Nanobody substitutions against Burkholderia glumae acyl carrier protein

The nanobody covers a helix and the following loop on the acyl carrier protein of Burkholderia glumae. The helix presents a largely hydrophobic face with some polar side chains, while the loop mixes acidic and nonpolar residues. Every structure and binding effect described here is computed, and none has been measured.

Target sequence: MMPMTSLDELIDQVKTFLAGIDPGAAARVTAQTNLLDTDLLDSMSLVHFVIFIEQTLGIDIPIGDFMLDSIASVAAIYDHYVLGMPSAAGASC

Starting nanobody: EVQLVESGGGLVQTGDSLRLSCAASGSIPSNYTMAWFRQAPGKQRELVARVNSNGRADYADFAKVRFTISRDTAKQTVYLQMSSLRPEDTAVYYCAVIDPLNMYWGQGTQVTVSS

The two are predicted to dock like this:
Amino acid sequence: MMPMTSLDELIDQVKTFLAGIDPGAAARVTAQTNLLDTDLLDSMSLVHFVIFIEQTLGIDIPIGDFMLDSIASVAAIYDHYVLGMPSAAGASC
Amino acid sequence: EVQLVESGGGLVQTGDSLRLSCAASGSIPSNYTMAWFRQAPGKQRELVARVNSNGRADYADFAKVRFTISRDTAKQTVYLQMSSLRPEDTAVYYCAVIDPLNMYWGQGTQVTVSS
């Protein structure tokens, strides 16, 4: 099943999760939609969303500091967790 | 159908420690996260800590130093060890079981920290 997640597949999976909250808003989601600006994810549903993404991708996502940028859009999720784009600039040597 | 039973809340003094417990029973999903949330009067319910099915724990910033979540998989029970309690920790503490499709909640246990 590897690699099993494309950007389009991830968009569909996120839309499925959001449709449980608001099907109309879920239908409008694209890769660049700012998921944190939509009022769909309050403090509890944000935690649920992170757990959904973790189990969908088979990964661990820290809920502490700095994770919000990594889940702000489907494109960000894809870039950080599917493509494995680490912020290793400090270790560039 | 998941049932959650919280215990361990009560009235304590500033600086005290307290251990909360939450036992899950019923038709429990095979792969689930257990978590603690809290809600103080007039405030939003907020995550305290969670522990996933593989035992990895994660904490809100306010909880990282003073609180520890742990899980006994054989008993399907999650614990929250709270240390150095402050009046600001006064809240109803809710246990949750979370899978990709659903969040299940307990009825909550009151923690009151007096000065």

Numbering is sequential along each chain and follows no antibody scheme. Each variant is made from the baseline, meaning the best design so far, and its substitutions carry forward only if predicted affinity rises.

1. R56I with D58S lowers predicted affinity. In CDR2, Ile56 still touches target Asp60 but cannot form the arginine's salt bridge, while Ser58 preserves the aspartate's contacts with target Pro62 and Ile63. The lost charge pair is a plausible cause, even though binder Lys64 gains one with target Asp65, but the substitutions are not tested separately.

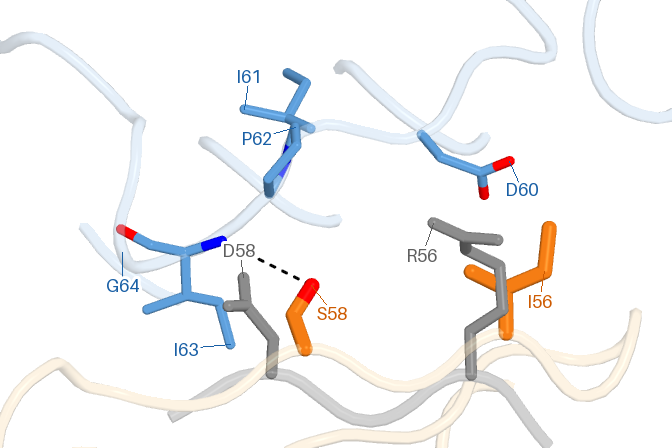
R56I and D58S beside target Asp60 to Gly64, with old side chains in gray, new ones in orange and target residues in blue. Here and below, any dashes link polar atoms that lie close in one sampled model; a bond that most other predictions lack is treated as absent in the text.

2. Predicted affinity rises with P100K, which becomes the baseline. The CDR3 proline rests against target Gln55 and makes a backbone hydrogen bond to target His48. Lysine keeps both interactions, adds a backbone hydrogen bond to Gln55 and reaches target Phe52 and Thr56. Binder Leu101 and Asn102 also gain contacts, so a longer side chain and a less constrained backbone probably help CDR3 fit the helix.

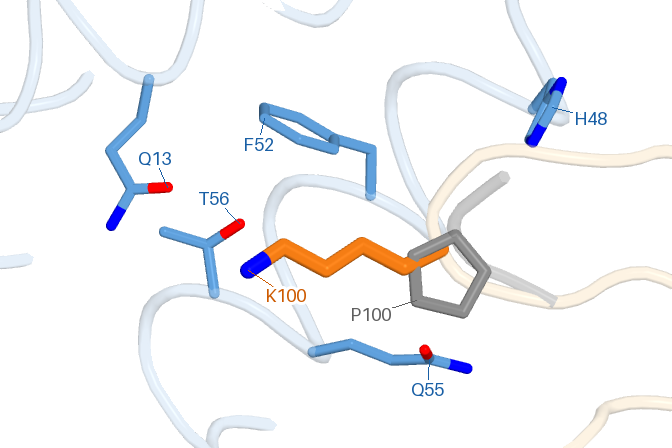
P100K with target His48, Phe52, Gln55 and Thr56.

3. I98Q makes predicted affinity fall sharply. This CDR3 isoleucine lies against target His48 and Ile51, and glutamine retains only the Ile51 contact. A polar amide is costly to remove from water and is likely a poor replacement for a branched hydrocarbon on this patch.

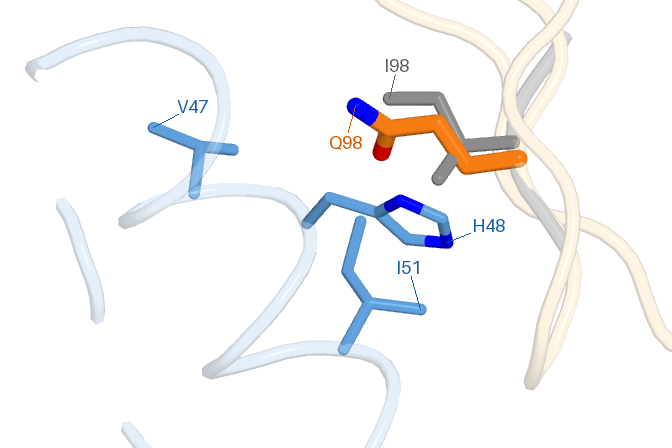
I98Q with target Val47, His48 and Ile51.

4. D58E leaves predicted affinity about the same. Either acid sits against target Pro62 and Ile63, and the longer glutamate adds a hydrogen bond to the Ile63 backbone. Contacts elsewhere are both gained and lost, with no evident net benefit, so the binder keeps Asp58.

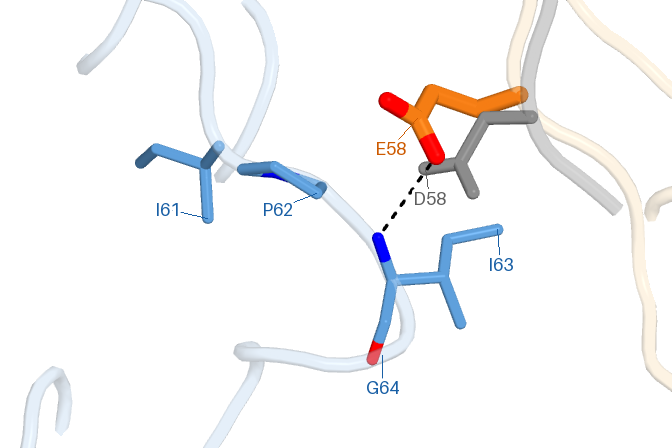
D58E beside target Ile61 to Gly64.

5. With R50W, predicted affinity decreases. Arg50 in CDR2 forms a salt bridge with target Glu54 and a hydrogen bond to the backbone of target Ile61. Tryptophan gives up both and spreads over target Val47, Val50, Ile51, Glu54 and Ile63. The broader coverage apparently fails to repay the lost polar interactions.

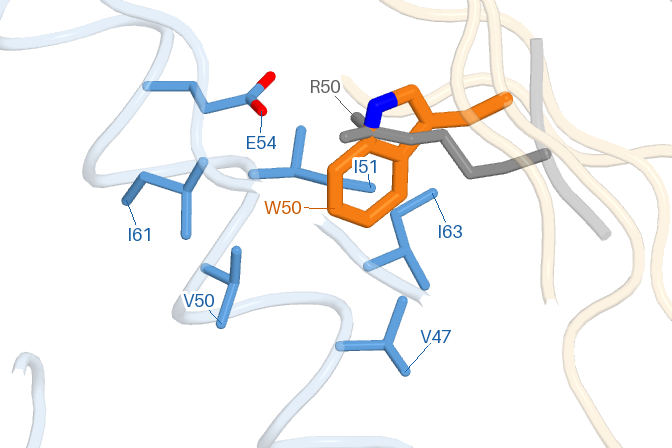
R50W with target Val47, Val50, Ile51, Glu54, Ile61 and Ile63.

6. Predicted affinity is essentially unchanged by L101S. The CDR3 leucine contacts target Phe17 and Phe52, whereas the small, polar serine only grazes target His48. Leucine stays, although its contact with those aromatic rings seems to contribute little.

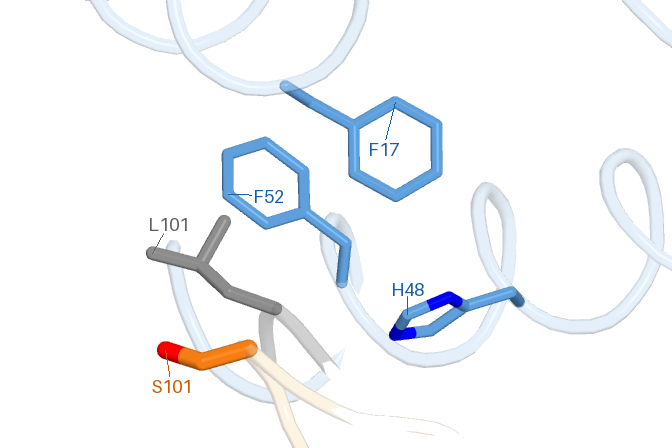
L101S with target Phe17, His48 and Phe52.

7. Y32F has little effect on predicted affinity. With or without its hydroxyl, this CDR1 ring only brushes target Gln55, as fits a peripheral position. The salt bridge between binder Arg56 and target Asp60 also disappears without apparent cost, which cautions against blaming variant 1 on that bridge alone.

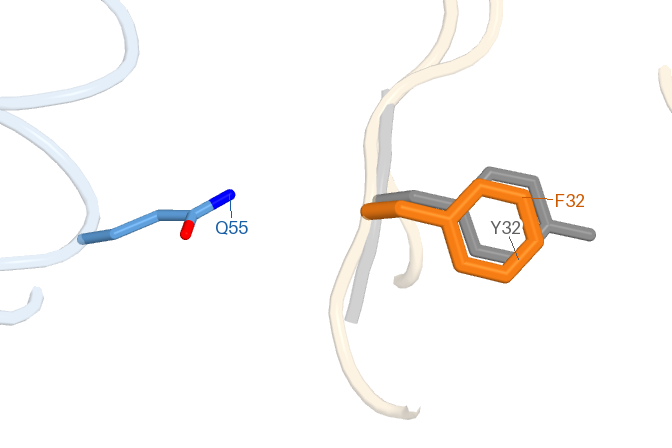
Y32F with target Gln55.

8. Predicted affinity holds steady with N52R. The CDR2 asparagine hardly reaches target Asp60, while arginine forms salt bridges with both Asp60 and target Glu54. Binder Arg56 meanwhile loses its close fit against Asp60, so the arginines may be competing for one acid. The substitution is not kept.

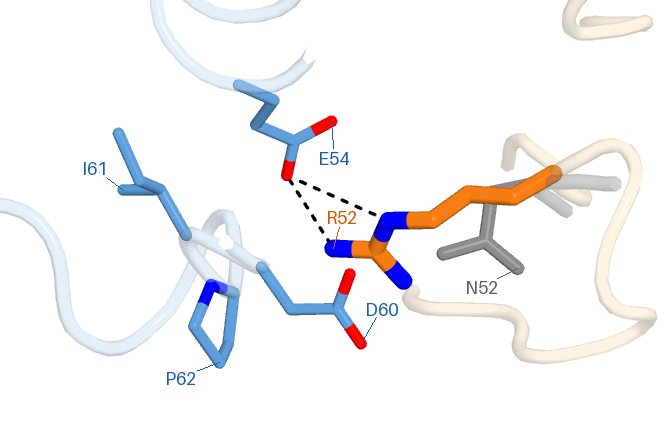
N52R with target Glu54, Asp60, Ile61 and Pro62.

9. Together, I28L and I98V give about the same predicted affinity as the baseline. Position 28 in CDR1 has no lasting contact with the target as either residue. Binder Val98 preserves the contacts with target His48 and Ile51, suggesting that a smaller side chain can serve here if it remains branched and nonpolar.

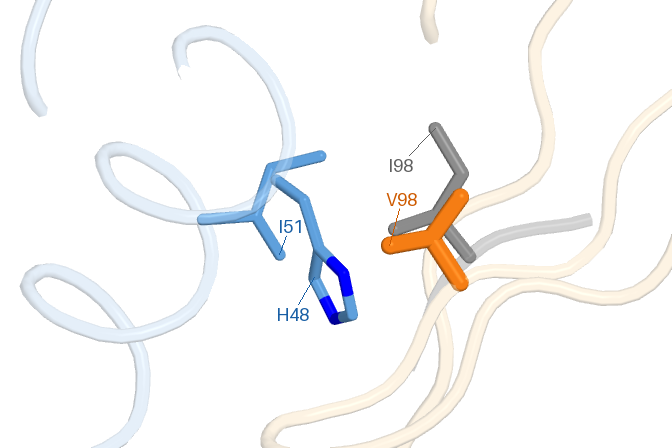
I98V with target His48 and Ile51.

10. N54R with D58F increases predicted affinity, and both enter the baseline. In CDR2, Asn54 scarcely meets target Asp60, but Arg54 forms a salt bridge with it, lies against target Ile59 and hydrogen bonds to that residue's backbone. Binder Phe58 covers target Asp60, Ile61 and Pro62, where the aspartate touches Pro62 and Ile63. Adding a positive charge and removing a negative one plausibly suits this acidic loop, though this comparison cannot divide the credit.

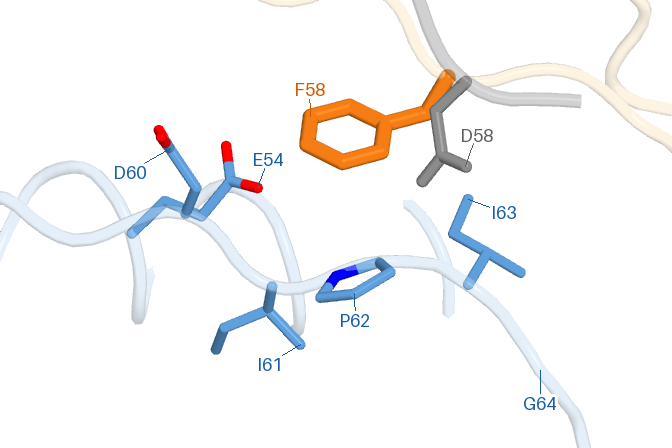
D58F with target Glu54 and Asp60 to Gly64.

11. Predicted affinity is much lower with T33I and I98S. Position 33 in CDR1 touches target Ile51 both before and after. Binder Ser98 also reaches Ile51, but loses the isoleucine's contact with target His48 and its backbone hydrogen bond to target Gln55. The resemblance to I98Q makes serine the likelier cause, although T33I may contribute.

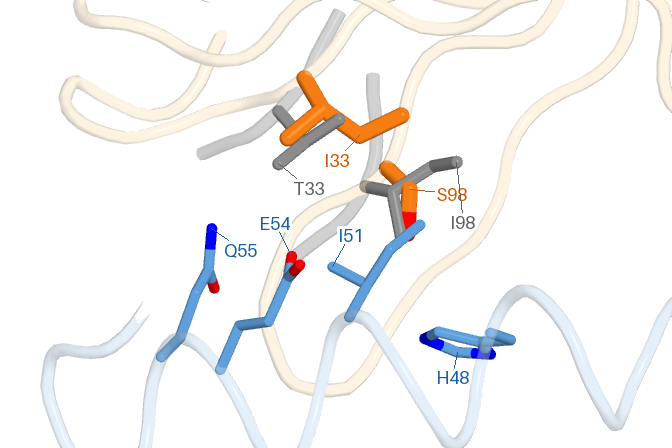
T33I and I98S with target His48, Ile51, Glu54 and Gln55.

12. D99N decreases predicted affinity. This CDR3 residue makes a backbone hydrogen bond to target His48 whether it is an acid or a neutral amide. Nearby, binder Met103 loses touch with target Met44, while binder Leu101 regains target Phe52. These small shifts do not clearly explain the result.

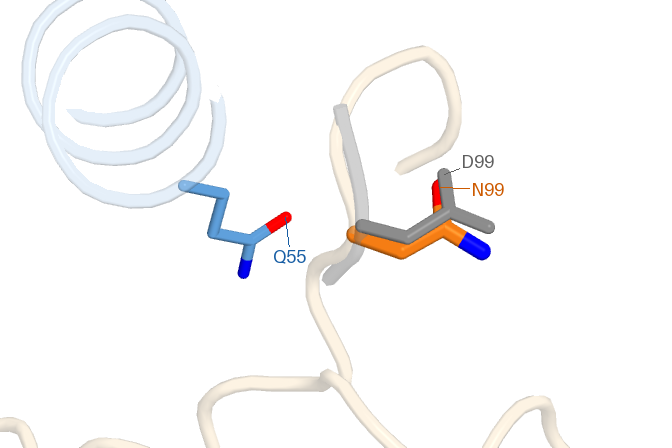
D99N with target Gln55.

13. For N52Q, predicted affinity falls. In this baseline, binder Asn52 hydrogen bonds to target Asp60, and glutamine bonds to target Glu54 as well. However, binder Arg50 loses contact with target Ile63, and binder Phe58 with target Ile61. The added bond may come at the expense of its neighbors' fit. Length alone is an unlikely explanation, since arginine is tolerated on the earlier baseline.

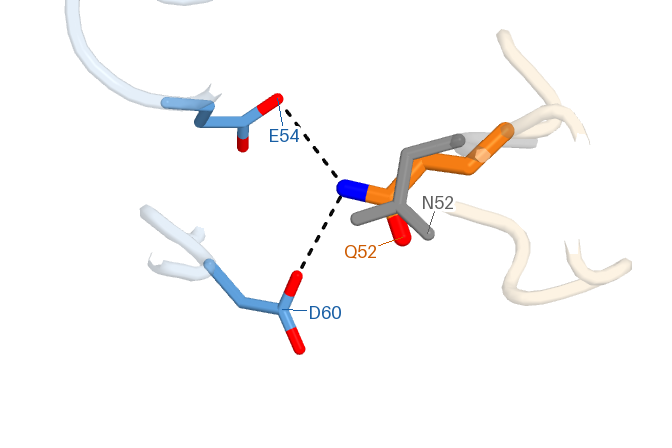
N52Q with target Glu54 and Asp60.

14. Combining Y32D and R50K leaves predicted affinity roughly level, so neither is kept. Binder Asp32, like the tyrosine, only skims target Gln55. Binder Lys50 no longer touches target Ile51, but reproduces the salt bridge to target Glu54, the hydrogen bond to the Ile61 backbone and the Ile63 contact. This supports the idea that position 50 mainly needs a long, positively charged hydrogen bond donor.

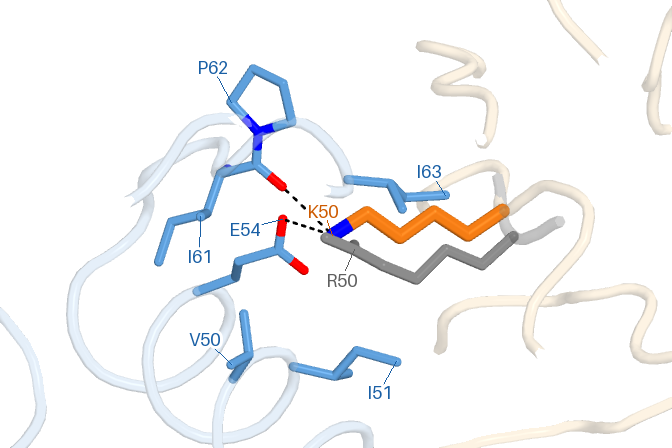
R50K with target Ile51, Glu54, Ile61 and Ile63.

15. F58S makes no appreciable difference to predicted affinity. Serine gives up the ring's contacts with target Asp60, Ile61 and Pro62 and touches Ile63 instead. The binder keeps Phe58, but the ring appears dispensable. By inference, the gain in variant 10 comes from N54R, from removing the aspartate, or from both.

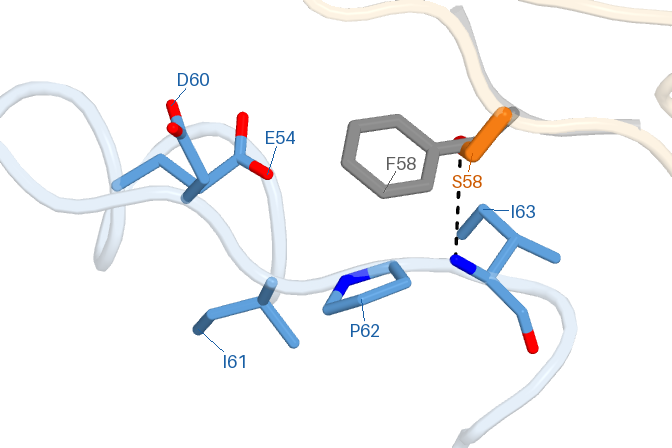
F58S with target Glu54 and Asp60 to Ile63.

16. Predicted affinity falls steeply with R50M. Methionine makes nonpolar contacts with target Val47, Ile51 and Ile63, but cannot supply the salt bridge to target Glu54 and loses the hydrogen bond to the Ile61 backbone. Binder Phe58 also shifts toward target Ile63 and Gly64. As with tryptophan, hydrophobic contact seems a poor exchange for the charged group.

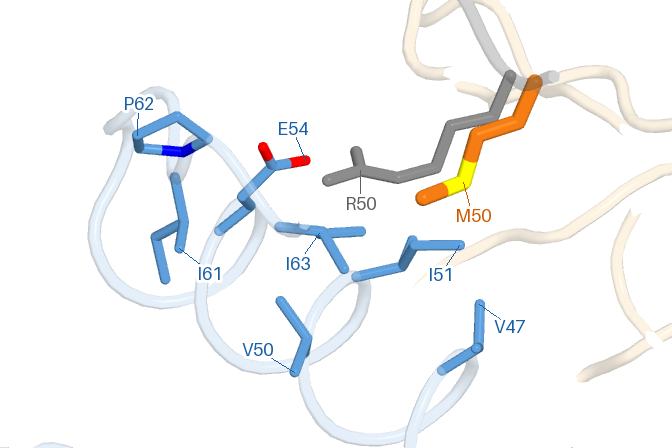
R50M with target Val47, Ile51, Glu54, Ile61 and Ile63.

The best design overall is variant 10, which carries N54R, D58F and P100K. Its predicted affinity is much higher than that of the starting nanobody, and its interface is modelled with moderate confidence.

Final nanobody: EVQLVESGGGLVQTGDSLRLSCAASGSIPSNYTMAWFRQAPGKQRELVARVNSRGRAFYADFAKVRFTISRDTAKQTVYLQMSSLRPEDTAVYYCAVIDKLNMYWGQGTQVTVSS

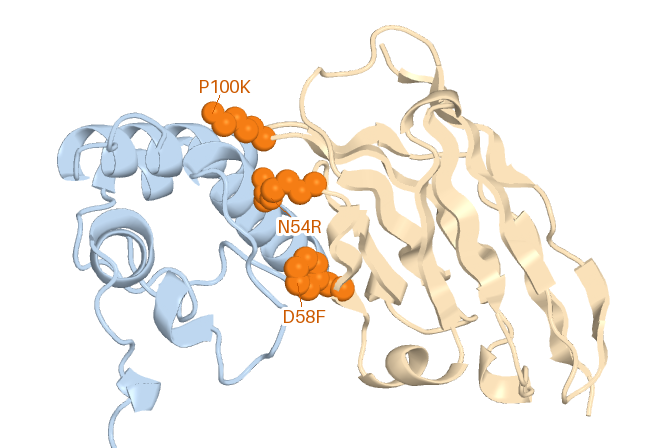
The final complex, with the target in pale blue, the binder in pale orange and the side chains from N54R, D58F and P100K as orange spheres.

Along the target's helix, the predictions favor a close, largely nonpolar fit. Binder position 98 does best with a branched hydrophobic residue, isoleucine or valine, against target His48 and Ile51. Lysine is preferred to proline at binder position 100, where it reaches target Phe52, Gln55 and Thr56, and aspartate is preferred to asparagine at 99 for unclear reasons. Framework residues Phe37, Arg45, Leu47 and Trp105 cover target Met44 and Val47, though no variant tests them.

Around target Glu54 and Asp60, the predictions favor a positively charged CDR2. That means arginine or lysine at binder position 50, and probably arginines at 54 and 56, although the evidence for those two comes from paired substitutions. Asparagine suffices at binder position 52, and positions 32, 58 and 101 accept quite different side chains. The changes to avoid, on these predictions, are a hydrophobic residue at 50, a polar one at 98, asparagine at 99 and glutamine at 52.